# Mutating a minibinder against a YjbQ family protein

The target is a bacterial YjbQ family protein.

Target sequence: MGLLHLFIQHTSASLTINENADPDVRGDFERFFNHAVPENAPYYVHLDEGSDDMPAHLKSSLLGCSLTLPVSNGRLNLGTWQGIYLCEHRNHGGSRRLVLTLQGESA

Starting binder sequence: RKITYRVKANGVIAKLIIEDVEKGIFLLDVDFDDSEESLEPFRILEINLPIERDEDGNLYPVIAPAPQNPDYEVEEIQ

Computed backbone of the complex, before any changes:
Amino acid sequence: MGLLHLFIQHTSASLTINENADPDVRGDFERFFNHAVPENAPYYVHLDEGSDDMPAHLKSSLLGCSLTLPVSNGRLNLGTWQGIYLCEHRNHGGSRRLVLTLQGESA
Amino acid sequence: RKITYRVKANGVIAKLIIEDVEKGIFLLDVDFDDSEESLEPFRILEINLPIERDEDGNLYPVIAPAPQNPDYEVEEIQ
């Protein structure tokens, strides 16, 4: 019994838990966040890193950078429909690094 | 020790690095830029992380395809 902690070491990508069964959920996530946090909004002043950069920072903060998940019987004890989403918010964000910490008894 | 996986979802490459299996510390590197089919902002990779056990009884995560998305194949590469 234990915990798995996931931490994404970036300001323009994020982690969350959502539905693992219907791919339309992921598509709606993508469409919603791209609409809610558009590129080139008139109030952005952080502009030197491309038009997708400031939106990516905002999306990252809205969704979050860490998860703590229960581990039991040698597996993640998630609900049947829960999947881990790694969300990439840049067009060309490069490699994204997560630190995984597995803590607890190996039984 | 380092175990590299290829996730077939649009060519995404994931690398699992075992930093300290006894302390339970691992790194997962994911690169969406190898994907040739989607260059739009906001893309999601669903990650399935089963837990395996080594010879000494230590637990470590691995990367596996999401069960409901068979297009995500995972293969260990060198």
């Amino acid at each position: 019994m234990g915990l798995l902690h996931l931490f994404i070491q970036h300001t323009s990508a994020s982690l969350t838990i959502n539905e693992n069964a219907d791919p339309d959920v992921r598509g709606d996530f993508e469409r919603f966040f791209n609409h809610a946090v558009p590129e080139n909004a008139p109030y952005y002043v952080h502009l030197d890193e491309g038009s997708d950069d400031m939106p990516a920072h905002l999306k990252s903060s809205l969704l979050g950078c860490s998860l703590t998940l229960p581990v039991s019987n040698g597996r993640l004890n998630l609900g049947t429909w829960q999947g881990i989403y790694l969300c990439e918010h840049r067009n060309h964000g490069g490699s994204r690094r997560l630190v995984l910490t597995l803590q607890g008894e190996s039984a | 020790r380092k175990i590299t996986y290829r996730v077939k979802a649009n060519g995404v490459i994931a690398k699992l690095i075992i930093e300290d299996v006894e302390k339970g510390i691992f790194l997962l590197d994911v690169d969406f830029d190898d994907s040739e089919e989607s260059l739009e902002p906001f893309r999601i990779l669903e990650i399935n992380l089963p837990i395996e056990r080594d010879e000494d009884g230590n637990l470590y995560p691995v990367i596996a395809p999401a069960p409901q998305n068979p297009d995500y194949e995972v293969e260990e590469i060198q």

Every structure here is modelled, and every statement about binding is a prediction drawn from the modelled interface rather than a measurement.

## Mutant 1: I47->S

What happens when serine replaces I47, in a loop of the starting binder?

Result: Predicted affinity decreases, so the starting design remains the parent. Binder I47 lies against target I84 and L86 and shares a backbone hydrogen bond with I84. Serine gives these up for a hydrogen bond to target N20, and the binder shifts. This hydrophobic patch probably needs a larger, nonpolar partner.

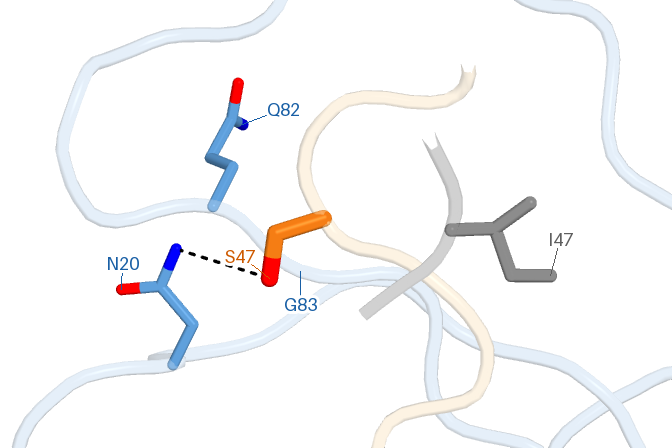
I47->S near target N20, Q82 and G83, with the old binder laid onto the new pose, the old side chain gray, the new one orange and target residues blue. Each close-up shows one of several predicted models, with close polar atoms joined by dashes; the text goes by what most predictions agree on, which may be fewer bonds.

## Mutant 2: E40->Q, P41->W, I44->F and G57->T

How does the binder respond to two loop mutations combined with changes in strands 4 and 6?

Result: It is predicted to bind more weakly, and the parent stays. Binder W41 loses proline's backbone hydrogen bond to target N34, and neither it nor Q40 holds a steady contact. Binder F44 keeps isoleucine's neighbors and adds target C87, but loses a hydrogen bond to target E30. Binder position 57 remains peripheral. No single mutation can be blamed.

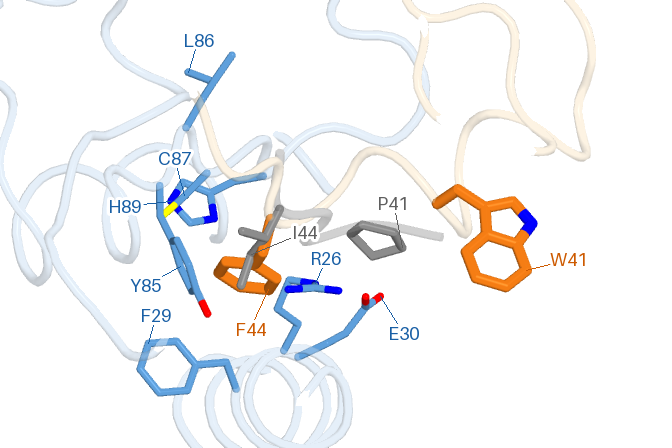
I44->F and P41->W, with target residues including R26, F29, E30, Y85 and C87.

## Mutant 3: L59->Y

Does an aromatic ring at position 59, in binder strand 6, make a difference?

Result: Predicted affinity is essentially unchanged, and the parent keeps leucine. Binder L59 rests against target S106, while tyrosine only grazes target L102 and S106, suggesting that the original contact contributes little.

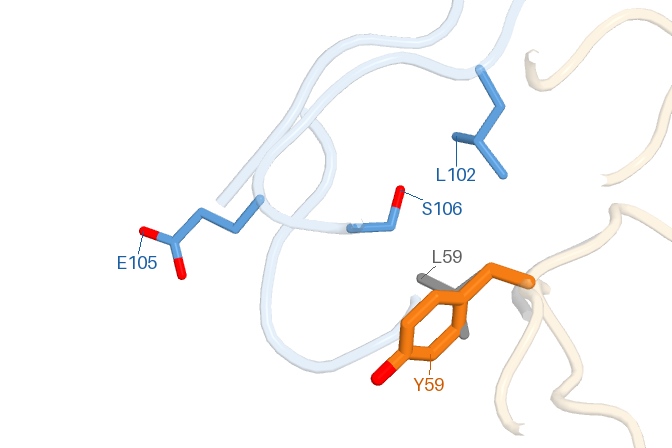
L59->Y beside target L102, E105 and S106.

## Mutant 4: F32->N

What follows when F32, in binder strand 3, becomes a small polar residue?

Result: The predicted loss is large, and the mutation is dropped. The phenylalanine ring lies across target L86 and E88. With asparagine, the binder cannot be placed reliably, so its new contacts are unknown. Asparagine may be too short to engage this surface.

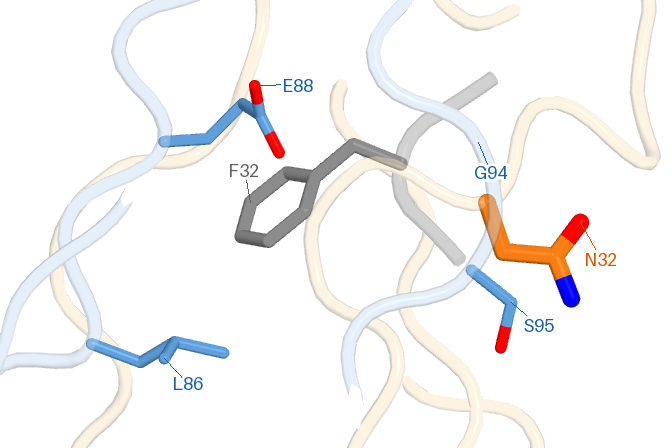
F32->N laid onto the earlier design's pose, near target L86, E88, G94 and S95.

## Mutant 5: F26->P

What does proline do at position 26 of the same binder strand?

Result: Predicted affinity decreases sharply, so F26 stays. Binder F26 forms a backbone hydrogen bond with target L100 and sets its ring against target L100 and L102. Proline loses that bond and most of the packing, and the bond from binder G24 to target L102 also disappears. Lacking an amide hydrogen, proline probably disrupts the pairing of the strands.

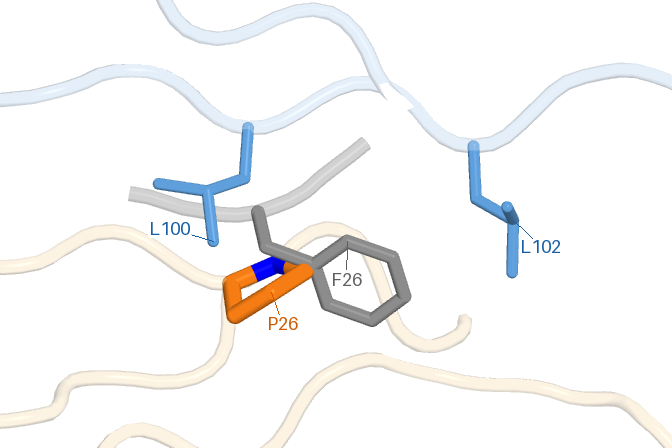
F26->P beside target L100 and L102.

## Mutant 6: E40->R

What is the effect of reversing the charge at binder loop position 40?

Result: The mutation is predicted to boost binding, and this mutant becomes the parent. Binder E40 only brushes target N91. Arginine forms a salt bridge with E30 on a target helix, while its backbone hydrogen-bonds to target N91. Pairing opposite charges plausibly outweighs the contacts that binder D33 loses with target H92 and G94.

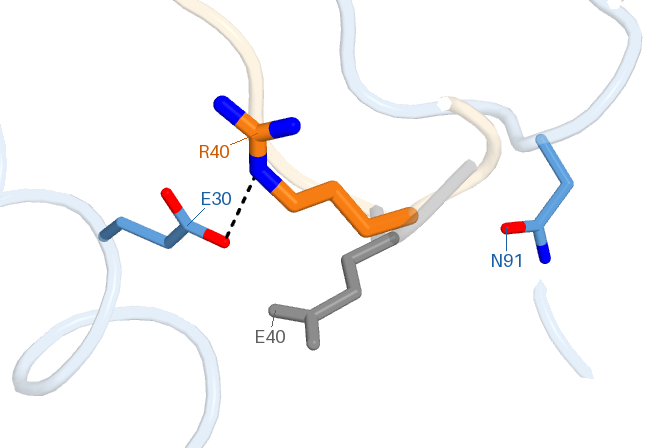
E40->R with target E30 and N91.

## Mutant 7: I44->H

How does histidine compare with isoleucine at position 44, in binder strand 4?

Result: Binding is predicted to weaken, and the parent keeps I44. Isoleucine sits against target R26, F29 and Y85, whereas histidine no longer reaches F29. A polar ring seems a poorer match for this partly aromatic surface.

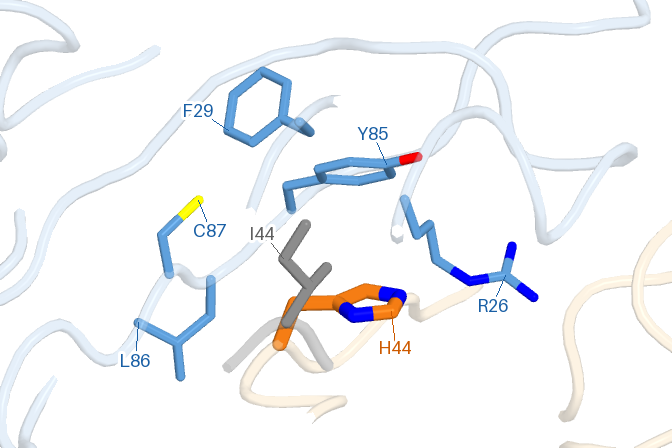
I44->H among target R26, F29, Y85, L86 and C87.

## Mutant 8: K23->P, F32->R, I47->L and L59->P

What comes of placing two prolines, an arginine and a leucine in the binder together?

Result: Predicted affinity increases, and all four mutations pass into the new parent. Binder R32 leaves target L86 but stays against E88 and hydrogen-bonds to the backbone of target N91. Binder L47 preserves the contacts with target I84 and L86. Binder P59 trades target S106 for L102, while P23, in a binder loop, loses lysine's faint contact with that same leucine. Elsewhere, binder I51 gains a backbone hydrogen bond with target G74. The credit belongs to the combination.

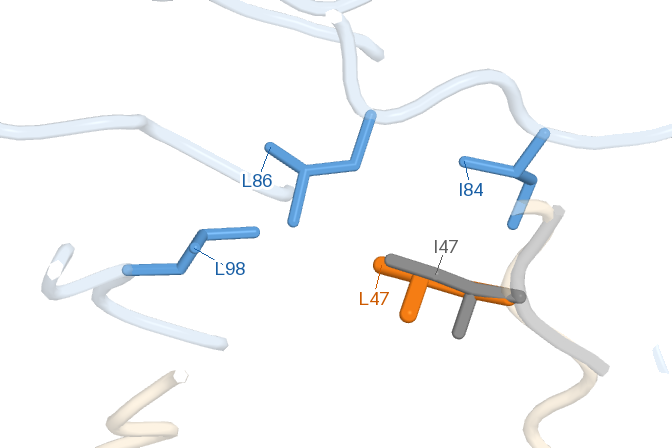
I47->L beside target I84, L86 and L98.

## Mutant 9: L28->I, F42->R, I51->N and N69->Y

How do mutations in binder strands 3 and 5 and at two loop positions act together?

Result: This mutant is predicted to bind far more weakly and is set aside. Binder F42 nestles among target F29, E30, F33, K59, L63, C87 and H89, but arginine only skims E30. Binder N51 loses the backbone bond to target G74 and the contact with L102. Binder I28 keeps leucine's contacts, and Y69 meets target N20. Lost hydrophobic packing at binder positions 42 and 51 is a plausible cause, though neither change is isolated.

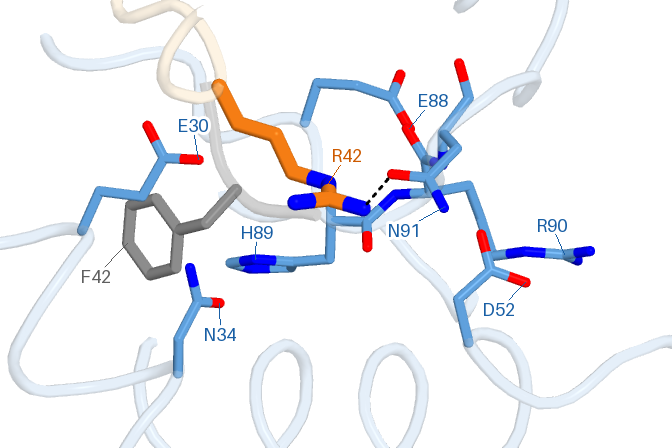
F42->R with target residues including E30, N34, E88 and H89.

## Mutant 10: I51->Y

What changes when tyrosine occupies position 51, in binder strand 5?

Result: Predicted binding holds level, and I51 stays. Tyrosine retains isoleucine's contacts with target G74 and L102, including the backbone bond to G74. It also reaches target V71 and S72 and hydrogen-bonds to the backbone of N73 and G74. The contacts do not explain why these additions bring no benefit.

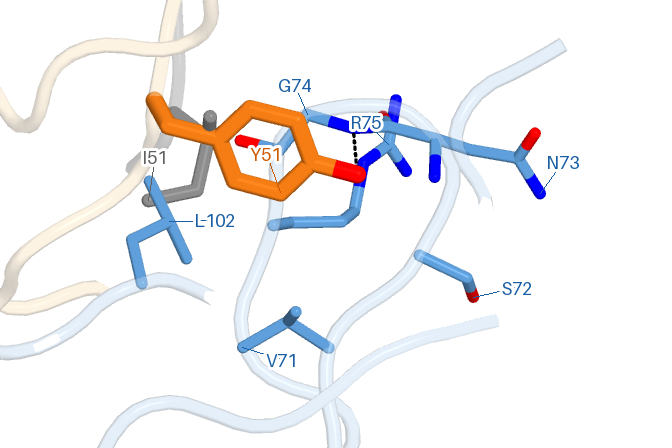
I51->Y along target V71 to R75 and L102.

## Mutant 11: D29->Y

What if the acidic D29 in binder strand 3 becomes aromatic?

Result: There is no clear predicted gain or loss, so the parent is unchanged. Aspartate's salt bridge with target R97 gives way to tyrosine lying against that arginine. This contact, or a new salt bridge between binder R43 and target E30, may compensate.

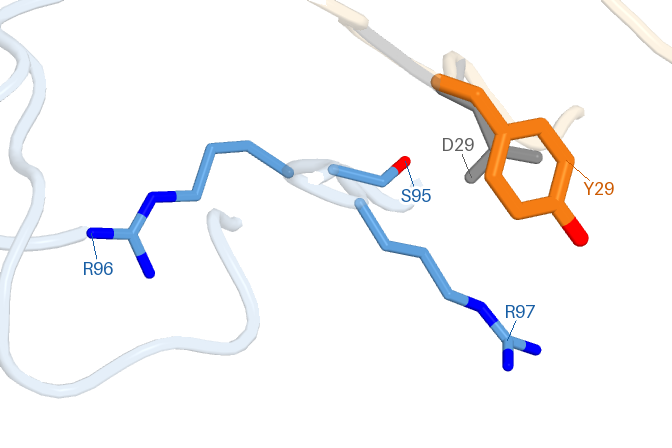
D29->Y beside target S95, R96 and R97.

## Mutant 12: F42->Y

Does adding a hydroxyl to binder loop residue F42 matter?

Result: Predicted affinity stays about the same, and the parent keeps F42. Tyrosine gives up the largely hydrophobic site around target F29, F33 and L63 and rests against target E88 instead, while binder F26 regains target L100. So much lost packing would normally be costly, and the contacts do not account for the outcome.

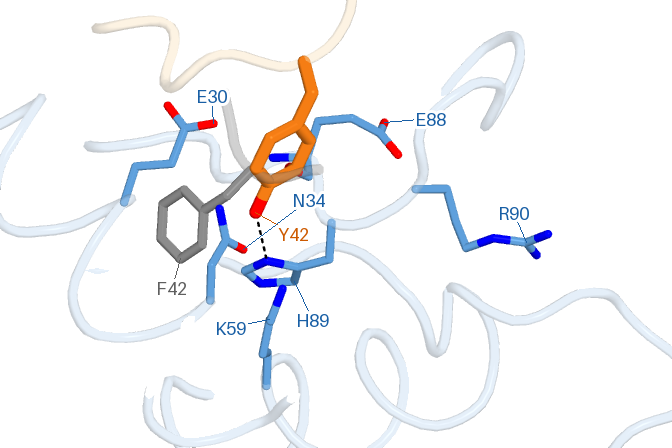
F42->Y, with the old binder laid onto the new pose, near target residues including E30, K59 and E88.

## Mutant 13: P59->Q

How does glutamine fare in place of P59, in binder strand 6?

Result: The mutant is predicted to bind about as tightly as the parent, which is retained. Proline touches target L102, whereas glutamine touches target S106. As with L59->Y, this position appears tolerant.

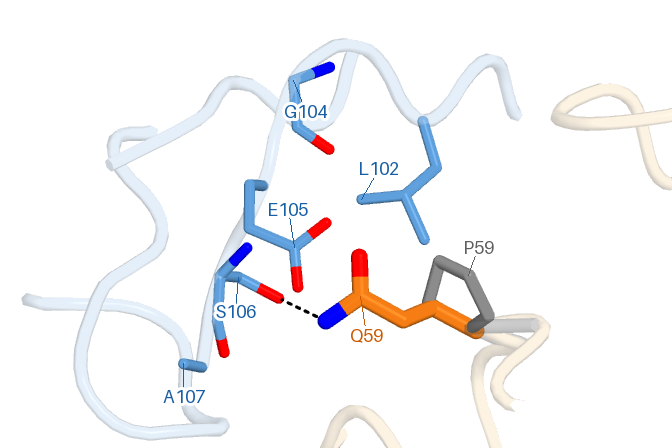
P59->Q near target L102 and G104 to A107.

## Mutant 14: L39->Y

What does tyrosine do at binder loop position 39?

Result: This mutant is predicted to bind more tightly and becomes the parent. Leucine makes only glancing contact with target N91 and H92. Tyrosine lies against target E39 and N91 and hydrogen-bonds to target E39 and S51. A ring tipped with a hydroxyl probably suits these polar loops better. Hydrogen bonds also appear from binder D34 to target H92 and from the backbone of binder P41 to target K59.

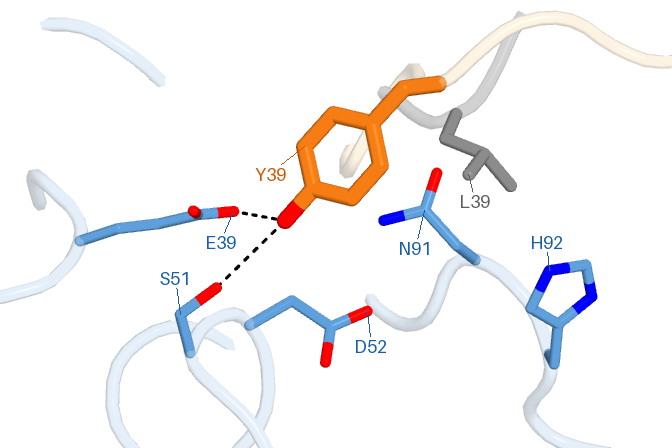
L39->Y among target E39, S51, D52, N91 and H92.

## Mutant 15: R40->A

What happens when binder loop residue R40 becomes alanine?

Result: The mutation is predicted to diminish binding and is not kept. Alanine loses the salt bridge to target E30 and the backbone hydrogen bond to target N91. Neighboring binder Y39 also lets go of target E39 and S51, which suggests that arginine helps position the loop as well as supplying charge.

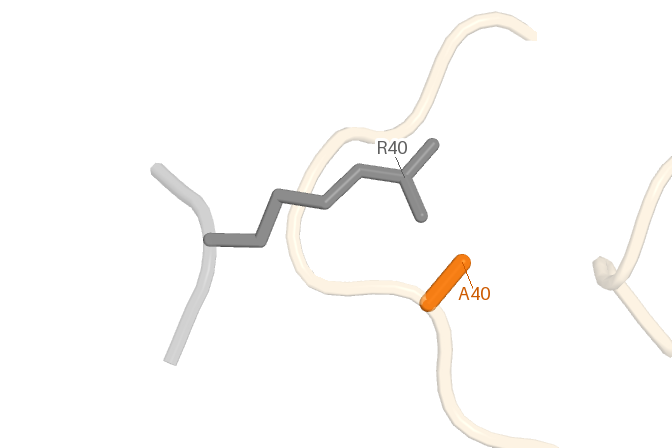
R40->A, with the old binder laid onto the new pose and no target residue close enough to be drawn.

## Mutant 16: Y39->S, L47->I, P50->H and P59->W

How do three binder loop mutations combine with a tryptophan in strand 6?

Result: The combination gives a predicted loss, so the parent stands. Binder S39 loses tyrosine's contacts, and H50 finds no stable partner where proline grazed target G74. Binder I47 holds target I84 and L86 as leucine does, while W59 moves from target L102 to G74 and S106. Removing the tyrosine is a likely contributor, given mutant 14, but the effects cannot be separated.

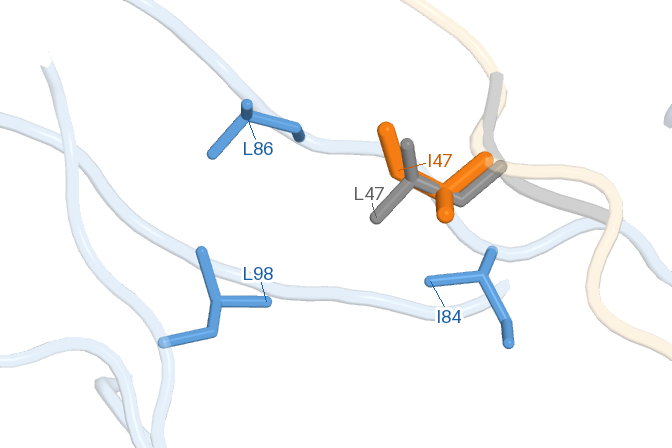
L47->I beside target I84, L86 and L98.

## Mutant 17: D34->T

What is the effect of threonine at binder loop position 34?

Result: Predicted affinity hardly moves, and D34 stays. Aspartate hydrogen-bonds to target H92, while threonine only brushes target N91 and H92. A new salt bridge between binder R32 and target E88 may offset the missing bond.

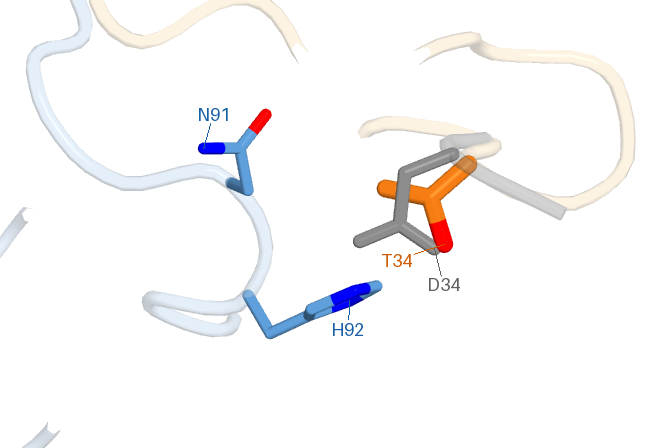
D34->T next to target N91 and H92.

## Mutant 18: L27->E

What follows when binder L27, in strand 3 opposite target R97, becomes glutamate?

Result: Predicted affinity decreases greatly, and the parent keeps leucine. L27 lies against target R97 and V99. Glutamate forms a salt bridge with R97 but loses V99, and the strand pairing slips: binder G24 now bonds to target L100 instead of L102, and binder F26 to target L98 instead of L100. Leucine's nonpolar contact probably helps hold the strands in register.

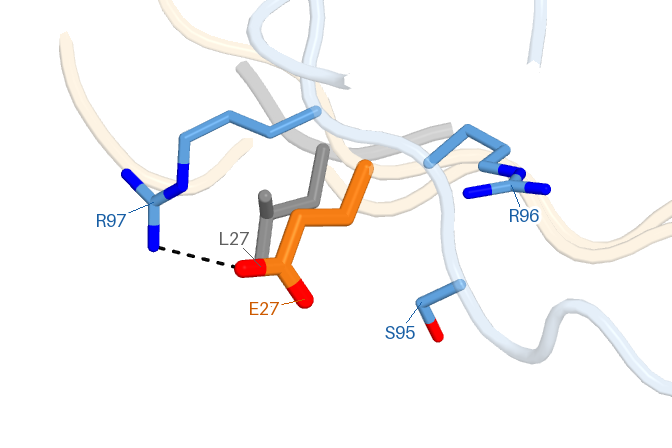
L27->E, with the old binder laid onto the new pose, near target S95, R96 and R97.

## Mutant 19: R32->F

How does the binder fare when position 32, in strand 3, returns to phenylalanine?

Result: Predicted binding is much the same, so R32 remains. Arginine hydrogen-bonds to the backbone of target R90 and N91, whereas phenylalanine lies against target L86 and E88. Either large side chain seems able to engage this surface, so F32->R alone is unlikely to explain the predicted gain in mutant 8.

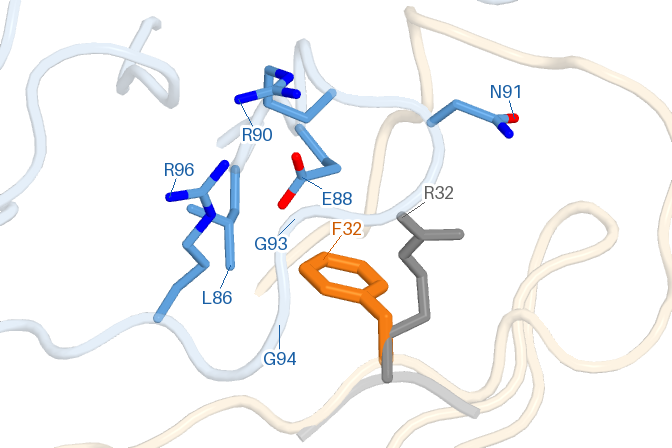
R32->F with target residues including L86, E88, R90 and N91.

## What this target wants from a binder

The best design is mutant 14, which carries K23->P, F32->R, L39->Y, E40->R, I47->L and L59->P and is predicted to bind far more tightly than the start.

Final binder sequence: RKITYRVKANGVIAKLIIEDVEPGIFLLDVDRDDSEESYRPFRILELNLPIERDEDGNPYPVIAPAPQNPDYEVEEIQ

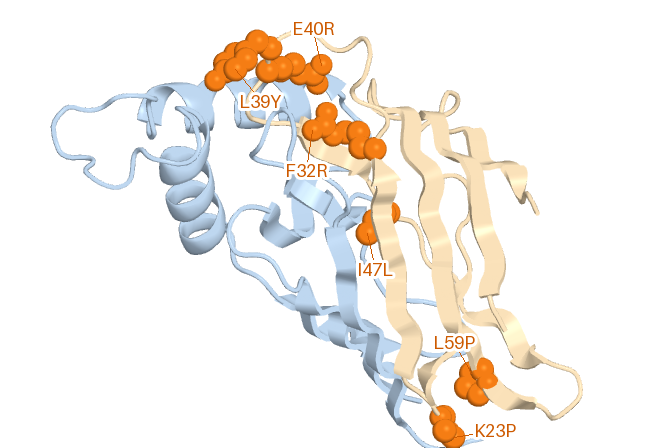
The whole final complex, with the target pale blue, the binder pale orange and side chains that differ from the start as orange spheres.

The predictions favor backbone pairing along two target segments: binder residues 24 to 30 with target R96 to L102, and binder residues 43 to 47 with target I84 to E88. Hydrophobic side chains support this pairing, notably binder F26, L27, I44 and leucine or isoleucine at 47. Binder position 32 appears to need a large side chain, either phenylalanine or arginine.

The clearest predicted gains come from the intervening binder loop, where arginine at 40 meets target E30 and tyrosine at 39 reaches target E39 and S51. Binder positions 29, 34 and 59 tolerate the single substitutions tried, and 42 and 51 accept tyrosine.

The predictions weigh most heavily against proline at binder position 26, glutamate at 27 and asparagine at 32. They also disfavor alanine at 40, histidine at 44 and serine at 47, while arginine at 42 and asparagine at 51 are suspect only as part of a group. They favor adding polar contacts where the strand pairing and its hydrophobic support stay intact.